# Side-chain swaps in an antibody Fv directed at phytochrome C

The target was the C-terminal region of Arabidopsis phytochrome C (UniProt P14714), a plant photoreceptor. The site comprised a helical face with neighbouring loops and a strand.

Target sequence: YLRHEVKDPEKAISFLQDLLHSSGLSEDQKRLLRTSVLCREQLAKVISDSDIEGIEEGYVELDCSEFGLQESLEAVVKQVMELSIERKVQISCDYPQEVSSMRLYGDNLRLQQILSETLLSSIRFTPALRGLCVSFKVIARIEAIGKRMKRVELEFRIIHPAPGLPEDLVREMFQPLRKGTSREGLGLHITQKLVKLMERGTLRYLRESEMSAFVILTEFPLI

Starting design: VH: QVQLVQSGAEVKKPGASVKVSCKASGYFFTSYGIHWVRQAPGQGLEWMGWISPYSGNTNYAQKVQGRVTMTADTSTSTAYMDLRSLRSDDTAVYYCARAEHYWGMDVWGQGTTVTVSS VL: DIVMTQTPLSLSVTPGQPASISCKSSQSLLHSEGATYLYWYLQKPGQPPQLLIYMVSNRFSGVPDRFSGSGSGTDFTLKISRVEAEDVGIYYCMQGTEWPYTFGQGTKVEIK

Co-folded model of the target and the binder:
């Protein structure tokens, strides 16, 4: 009966998460459940993006709310963990101390979608050699707009060993969609479009002799 | 050392075909695109087309569309340009060049002279 | 096809003097994603072309700082602050904003 009541894997996960919430969990278990809920919500957002034309033309509206930056970054890392383990690629995180206390106003799930896609691509295109690492670095610069309002400029660097992405995929990321765009190219292109919807959003892919990197700039009101 | 080494000079009659090779070394072949650019004697540079060794996708200049085939063999790290139905105005030096998305064509082959004459 | 027009087509320069080459495109080279794919190449006598400037103004690795690129939209300029004997050759602009990629006619730079 329960199996027949749940037709969508996402709805099945949501149902089980609700059941676990009612079962008297420890504080550690409650933190894990909250993170799982955030990952499920990210998945639901990705599924609802079936309108690729709306994203391509820039008609998608951001769904803004208050969120904690550290929790979002942890959710991103957890969302890519299975591929990291499968490909034996370590993820090294480098966040400044102030990130742990930042509360931002913006579209948390779109930010996670952007960071997850770029991190997944970095892992996917890291050679399958032992000891290789993808670096996830955050740089924060607080800007004051008068004395009553603060904004933070965030720079996300997702760095992986050379050579990085094939040139064709970098091209597909930045060019208008066409027939024959690969699945990986489509995901990266959508990500690039979503970054442009963010305030002062830019995405670059840098290729250097030892490493390649996604560099993502965006800005949020700081709460 | 990043290097592109092309096949030797060719002399062909009108109506024949030519296949120029471009062997890459010193880098990951599938990570970079390959462009083909030609230069007729005393003339400027003319872009002929591009291939991705990763995907096999191509794009050709309209002037040679239908007469050119560009391929890449990842097992030998070699790109090929096959130009068919040769005309006297196809006489040129043919260059291959690898490409990075931002830098463009950063490493070039030495060139291959193709002469089309009766 | 985007037509790339260089001026002048030939330039004779006294050593140590500046040189300037103009490149105009038939339509804007600003890509819809915000980048401008405008390149400068130098072909020295008897050699393949070599990359000098990418993305309008960025010097490629190993290119001397006497070379600079500028411009936007449809108008671009390569400047050589002090021409040296090793700078002799033919300079080409190229656009990579849309297929097919297209070159300017070339500007021959000679020493007086």

Residues were numbered sequentially along each chain. The site offered acidic groups (target Glu167 and Asp168), basic groups (including target Arg171 and Arg207) and nonpolar surface (target Pro163, Val170 and Phe174). All structures and binding outcomes were computed predictions, not measurements. Each round modified the working design, the best variant up to that point.

## Round 1: light-chain tryptophan 99 to alanine

This swap was predicted to weaken affinity greatly. The tryptophan, in CDR-L3, had rested against target Arg171, and with alanine no reliable complex was obtained. A methyl group probably could not replace the broad surface that an indole offers an arginine. Tryptophan was retained.

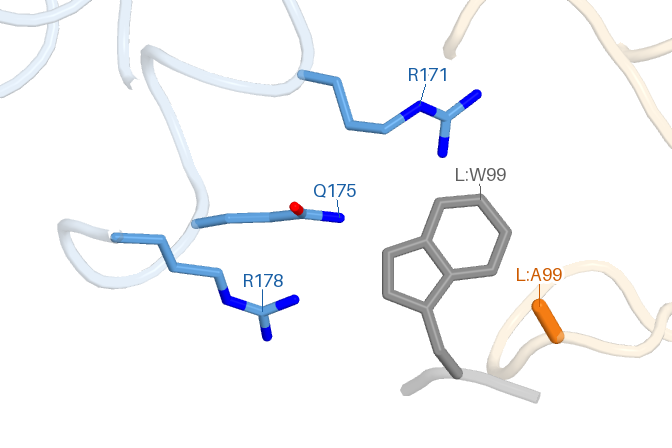
Light-chain tryptophan 99 (old side chain, gray) to alanine (new, orange), with target Arg171, Gln175 and Arg178 (blue). In every panel, a dashed line is a polar contact in that particular model; the text counts only contacts that most of the models share.

## Round 2: heavy-chain histidine 101 to tryptophan

Predicted affinity was severely compromised. The histidine, in CDR-H3, had lain against target Val170 and Phe174, whereas the variant could not be placed with confidence. The fused rings may have been too bulky for this patch. The swap was discarded.

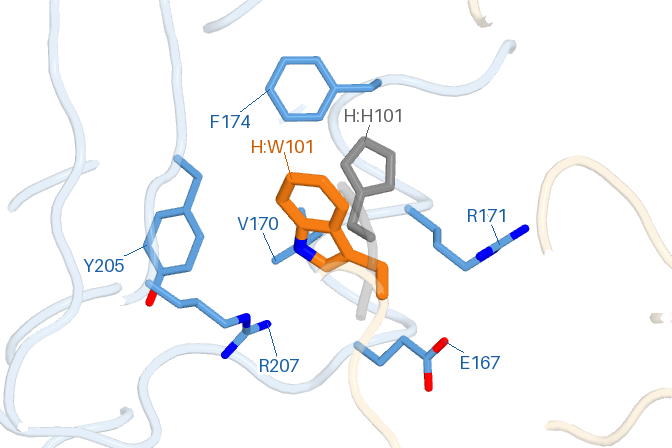
Heavy-chain histidine 101 to tryptophan, with target Val170, Arg171 and Phe174.

## Round 3: heavy-chain histidine 101 to tyrosine

Compared with the working design, this variant was predicted to enhance affinity. Tyrosine kept the contacts with target Val170 and Phe174 and added Arg171 and Gln175, although heavy-chain Trp50 lost its packing against that arginine. A single ring with longer reach apparently suited the surface better than either histidine or tryptophan. The swap was carried forward.

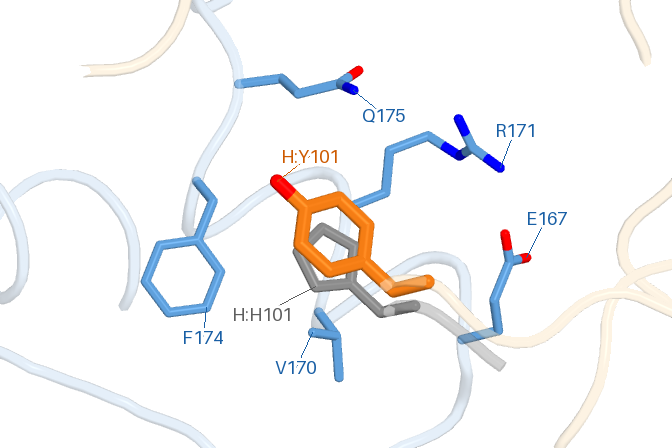
Heavy-chain histidine 101 to tyrosine, with target Val170, Arg171, Phe174 and Gln175.

## Round 4: heavy-chain alanine 99 to tyrosine

The swap weakened modelled affinity. Like alanine, tyrosine at this CDR-H3 position only grazed target Glu167. CDR-H1 gained contacts with target Ala162, Pro163 and Arg207, but heavy-chain Ser31 lost its backbone hydrogen bond to target Glu167, and heavy-chain Trp50 and Ser52 ceased packing against target Asp168. The added bulk seemed to shift its neighbours without contributing itself, and alanine stayed.

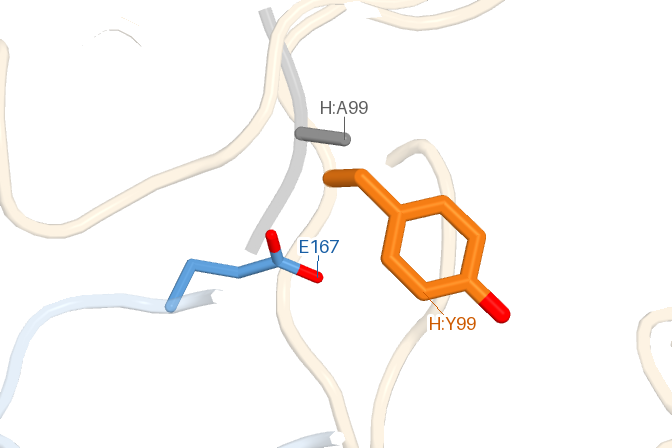
Heavy-chain alanine 99 to tyrosine, with target Glu167.

## Round 5: heavy-chain tyrosine 101 to histidine and light-chain serine 32 to arginine

Computed affinity for this pair was heavily compromised, and no dependable binding geometry emerged. The reversion removed the tyrosine spanning target Val170, Arg171, Phe174 and Gln175. The CDR-L1 serine had no stable contact, although its backbone had bonded to target Lys196 in the starting design. Because histidine had supported a complex earlier, the arginine probably added to the damage, perhaps through repulsion from that lysine. Neither swap was kept.

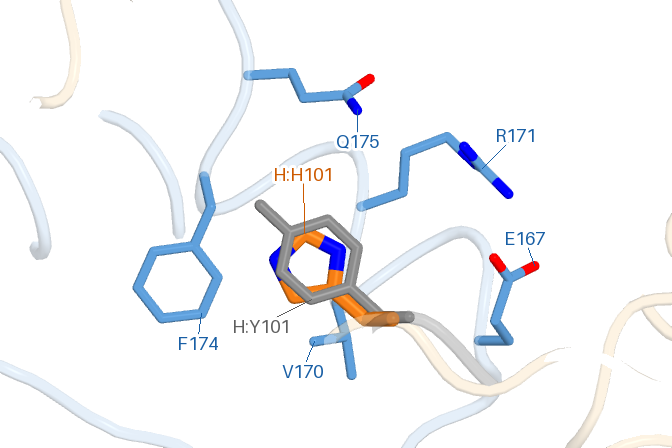
Heavy-chain tyrosine 101 to histidine, with target Val170, Arg171, Phe174 and Gln175.

## Round 6: heavy-chain alanine 99 to histidine and tyrosine 101 to methionine

Relative to the working design, these swaps were predicted to reduce affinity sharply, and the antibody's position became uncertain. Methionine removed the ring lying against the target helix, while histidine may have crowded the space beside target Glu167. Their effects could not be separated, and both were dropped.

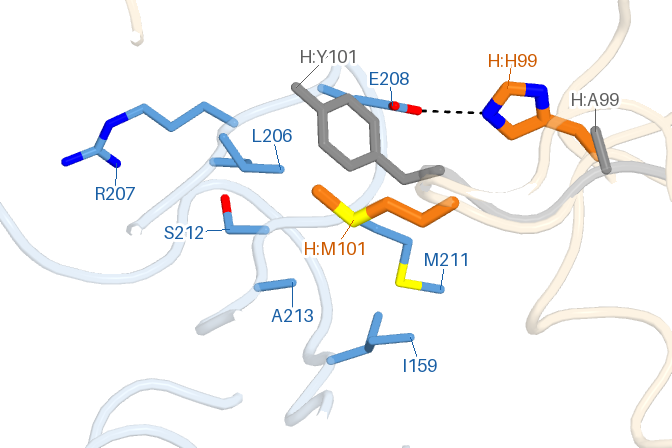
Heavy-chain alanine 99 to histidine and tyrosine 101 to methionine, with the old binder overlaid on the new pose and target Leu206, Arg207 and Glu208 drawn.

## Round 7: heavy-chain alanine 99 to serine and glutamate 100 to aspartate

Together, these swaps improved predicted affinity. Serine hydrogen-bonded to target Glu167, which alanine had only brushed, and the shorter aspartate preserved the salt bridge to target Arg207. Heavy-chain Trp50 regained target Arg171, and new hydrogen bonds joined heavy-chain Asn57 to target Asp168 and light-chain His31 to target Gln175. Compact polar residues may have let CDR-H3 seat more closely, although neither swap was tested alone. Both entered the working design.

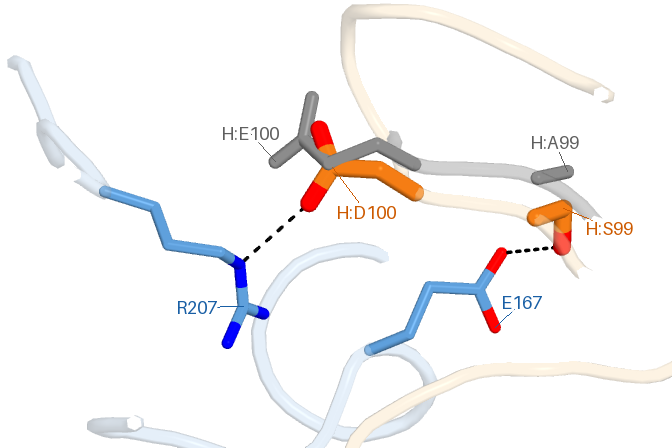
Heavy-chain alanine 99 to serine and glutamate 100 to aspartate, with target Glu167 and Arg207.

## Round 8: heavy-chain aspartate 100 to glutamate and light-chain tryptophan 99 to arginine

Expected affinity was badly compromised, with no trustworthy complex. The aspartate had paired with target Arg207, and the tryptophan had covered target Arg171. Glutamate had formed the same salt bridge earlier, so the likelier cause was trading an aromatic face for a positive charge beside a target arginine. The pair was rejected.

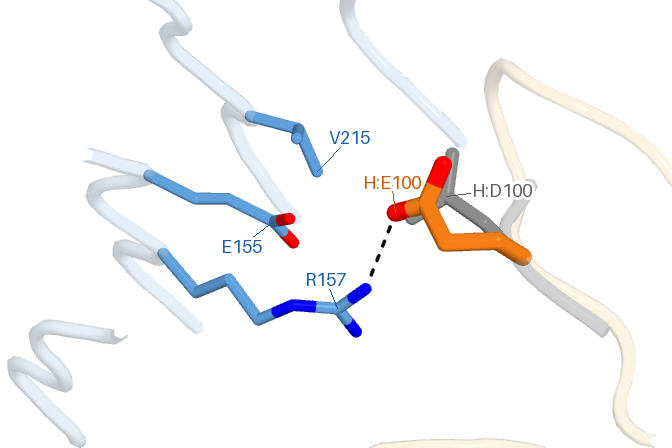
Heavy-chain aspartate 100 to glutamate, with the old binder overlaid on the new pose and target Glu155, Arg157 and Val215 drawn.

## Round 9: heavy-chain aspartate 100 to glutamate and tyrosine 102 to glycine

This combination was predicted to reduce affinity far below that of the working design, and its placement was unresolved. The CDR-H3 tyrosine had packed against target Tyr205 and hydrogen-bonded to its backbone. Glycine presumably forfeited both interactions and loosened the loop, though lengthening the acid facing target Arg207 may also have mattered. Both swaps were set aside.

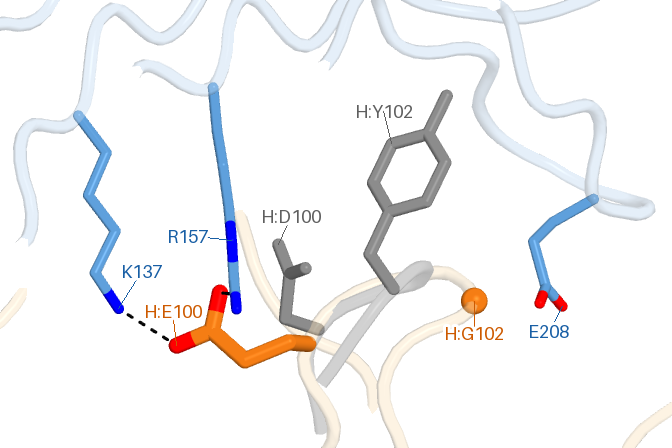
Heavy-chain aspartate 100 to glutamate and tyrosine 102 to glycine, with the old binder overlaid on the new pose and target Lys137, Arg157 and Glu208 drawn.

## Round 10: heavy-chain phenylalanine 28 to leucine and asparagine 57 to glutamate

The pair greatly weakened computed affinity and left no convincing arrangement on the target. The CDR-H1 phenylalanine had contacted target Pro163, and the CDR-H2 asparagine had hydrogen-bonded to target Asp168. Glutamate plausibly repelled that aspartate, but a cost from losing the ring could not be excluded. The working design was unchanged.

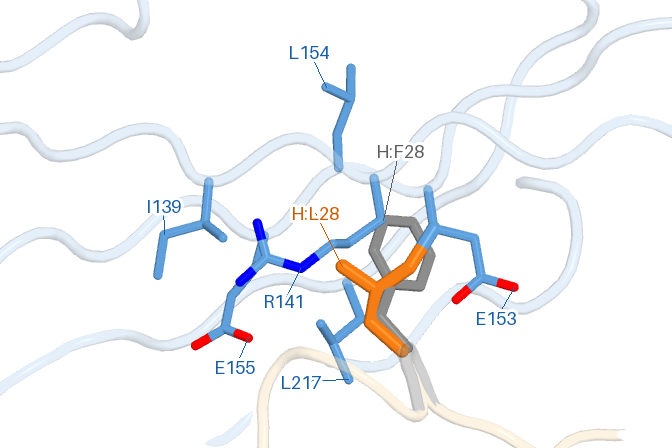
Heavy-chain phenylalanine 28 to leucine, with the old binder overlaid on the new pose and target Ile139, Arg141 and Leu217 drawn.

## Round 11: light-chain alanine 35 to asparagine and methionine 55 to glutamate

Predicted affinity was improved. Neither original residue had touched the target consistently. The CDR-L2 glutamate formed a salt bridge with target Arg204, which the CDR-L1 asparagine just reached. Heavy-chain Tyr102 also packed against that arginine, while heavy-chain Ser31 lost contact with target Pro163. The new charge pair was a plausible explanation, though it was not isolated. Both swaps were carried forward.

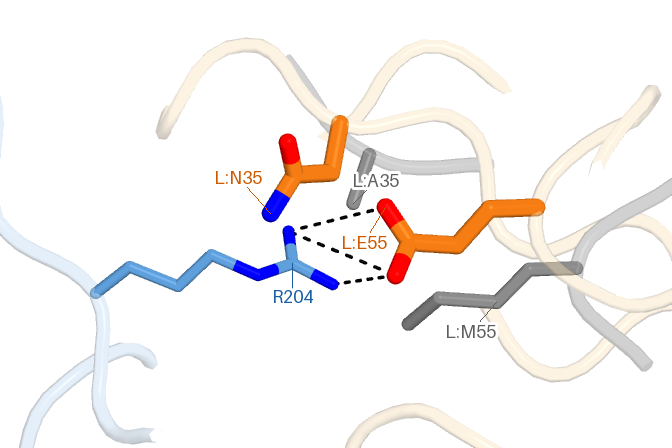
Light-chain alanine 35 to asparagine and methionine 55 to glutamate, with target Arg204.

## Round 12: heavy-chain phenylalanine 28 to methionine

Compared with the working design, this swap was predicted to roughly preserve affinity. Methionine took over the packing against target Pro163, suggesting that a flexible nonpolar side chain sufficed. Contacts gained elsewhere, including a hydrogen bond from light-chain Asn35 to target Arg204, brought no evident benefit. Phenylalanine was retained.

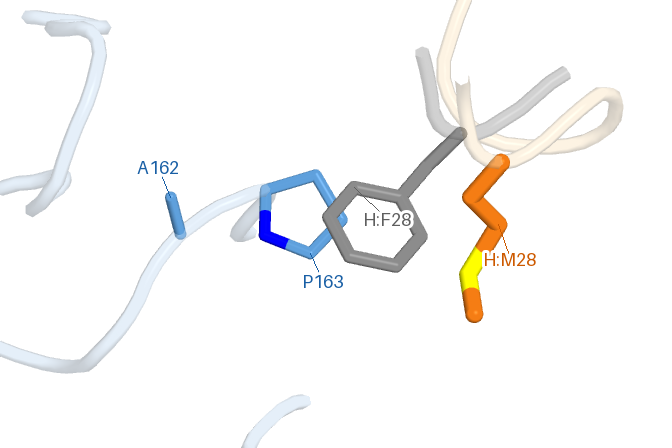
Heavy-chain phenylalanine 28 to methionine, with target Ala162 and Pro163.

## Round 13: heavy-chain serine 31 to methionine

The swap left modelled affinity essentially as it was. This CDR-H1 residue kept its backbone hydrogen bond to target Glu167, added another to target Arg207, and now lay against target Pro163 and Pro166. The contacts did not explain the lack of gain. Serine stayed.

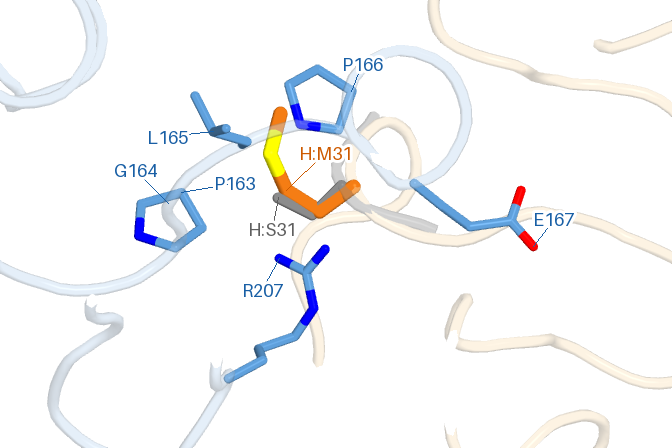
Heavy-chain serine 31 to methionine, with target Pro163, Pro166, Glu167 and Arg207.

## Round 14: heavy-chain serine 52 to threonine and light-chain glutamate 33 to methionine

Predicted affinity was strongly compromised. Threonine still met target Asp168, and methionine kept the contact with target Phe174 while adding Gln192. However, heavy-chain Trp50 lost its hydrogen bond to target Glu167, and both it and heavy-chain Asn57 lost their contacts with target Asp168. New contacts to these acids from heavy-chain Gly33, Tyr54 and Tyr101 evidently did not compensate. The branched threonine may have disturbed CDR-H2, or removing a negative charge near target Lys196 may have been costly. Neither swap was adopted.

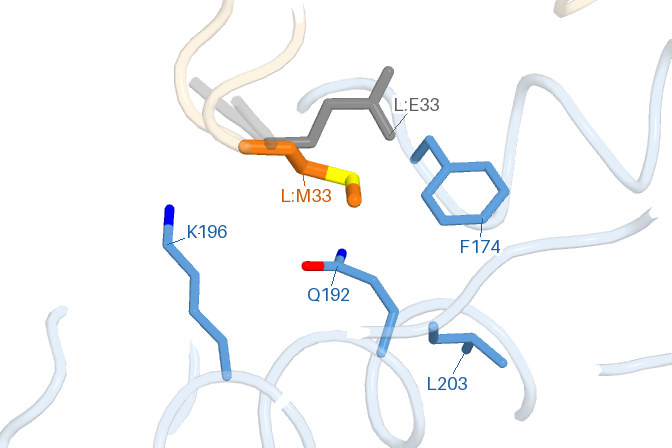
Light-chain glutamate 33 to methionine, with target Phe174, Gln192 and Lys196.

## The final design and the target's preferences

The best design came from round 11 and was predicted to bind far better than the start, with a confidently modelled interface. It carried the new residues Ser99, Asp100 and Tyr101 in the heavy chain and Asn35 and Glu55 in the light chain.

Final design: VH: QVQLVQSGAEVKKPGASVKVSCKASGYFFTSYGIHWVRQAPGQGLEWMGWISPYSGNTNYAQKVQGRVTMTADTSTSTAYMDLRSLRSDDTAVYYCARSDYYWGMDVWGQGTTVTVSS VL: DIVMTQTPLSLSVTPGQPASISCKSSQSLLHSEGNTYLYWYLQKPGQPPQLLIYEVSNRFSGVPDRFSGSGSGTDFTLKISRVEAEDVGIYYCMQGTEWPYTFGQGTKVEIK

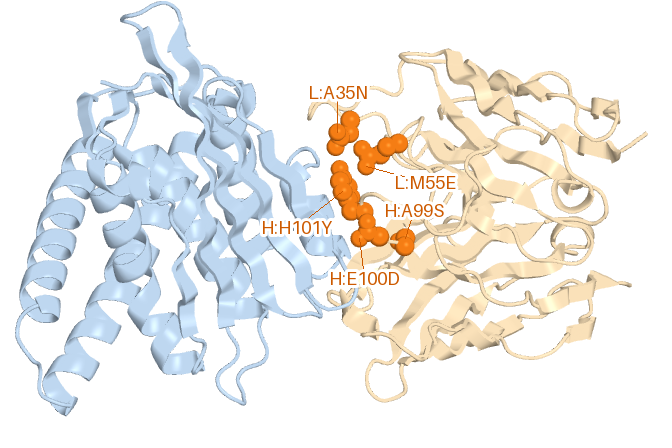
The final complex, with the target pale blue, the binder pale orange and side chains differing from the start as orange spheres.

The predictions favored an aromatic core: heavy-chain Tyr101 across target Val170, Arg171 and Phe174, light-chain Trp99 against target Arg171, and probably heavy-chain Tyr102 on target Tyr205. Around it, on the evidence of paired swaps, they favored acids at heavy-chain 100 and light-chain 55 facing target Arg207 and Arg204. Target Glu167 and Asp168 were best served by neutral hydrogen-bond donors, namely heavy-chain Trp50, Ser55, Asn57 and a small Ser99. Heavy-chain positions 28 and 31 tolerated methionine without benefit.

The predictions argued against bulk at heavy-chain 99, tryptophan at heavy-chain 101 and removal of the ring at light-chain 99. Less directly, they disfavored placing like charges beside the target's charged residues or disturbing the CDR-H2 contacts with its acidic pair.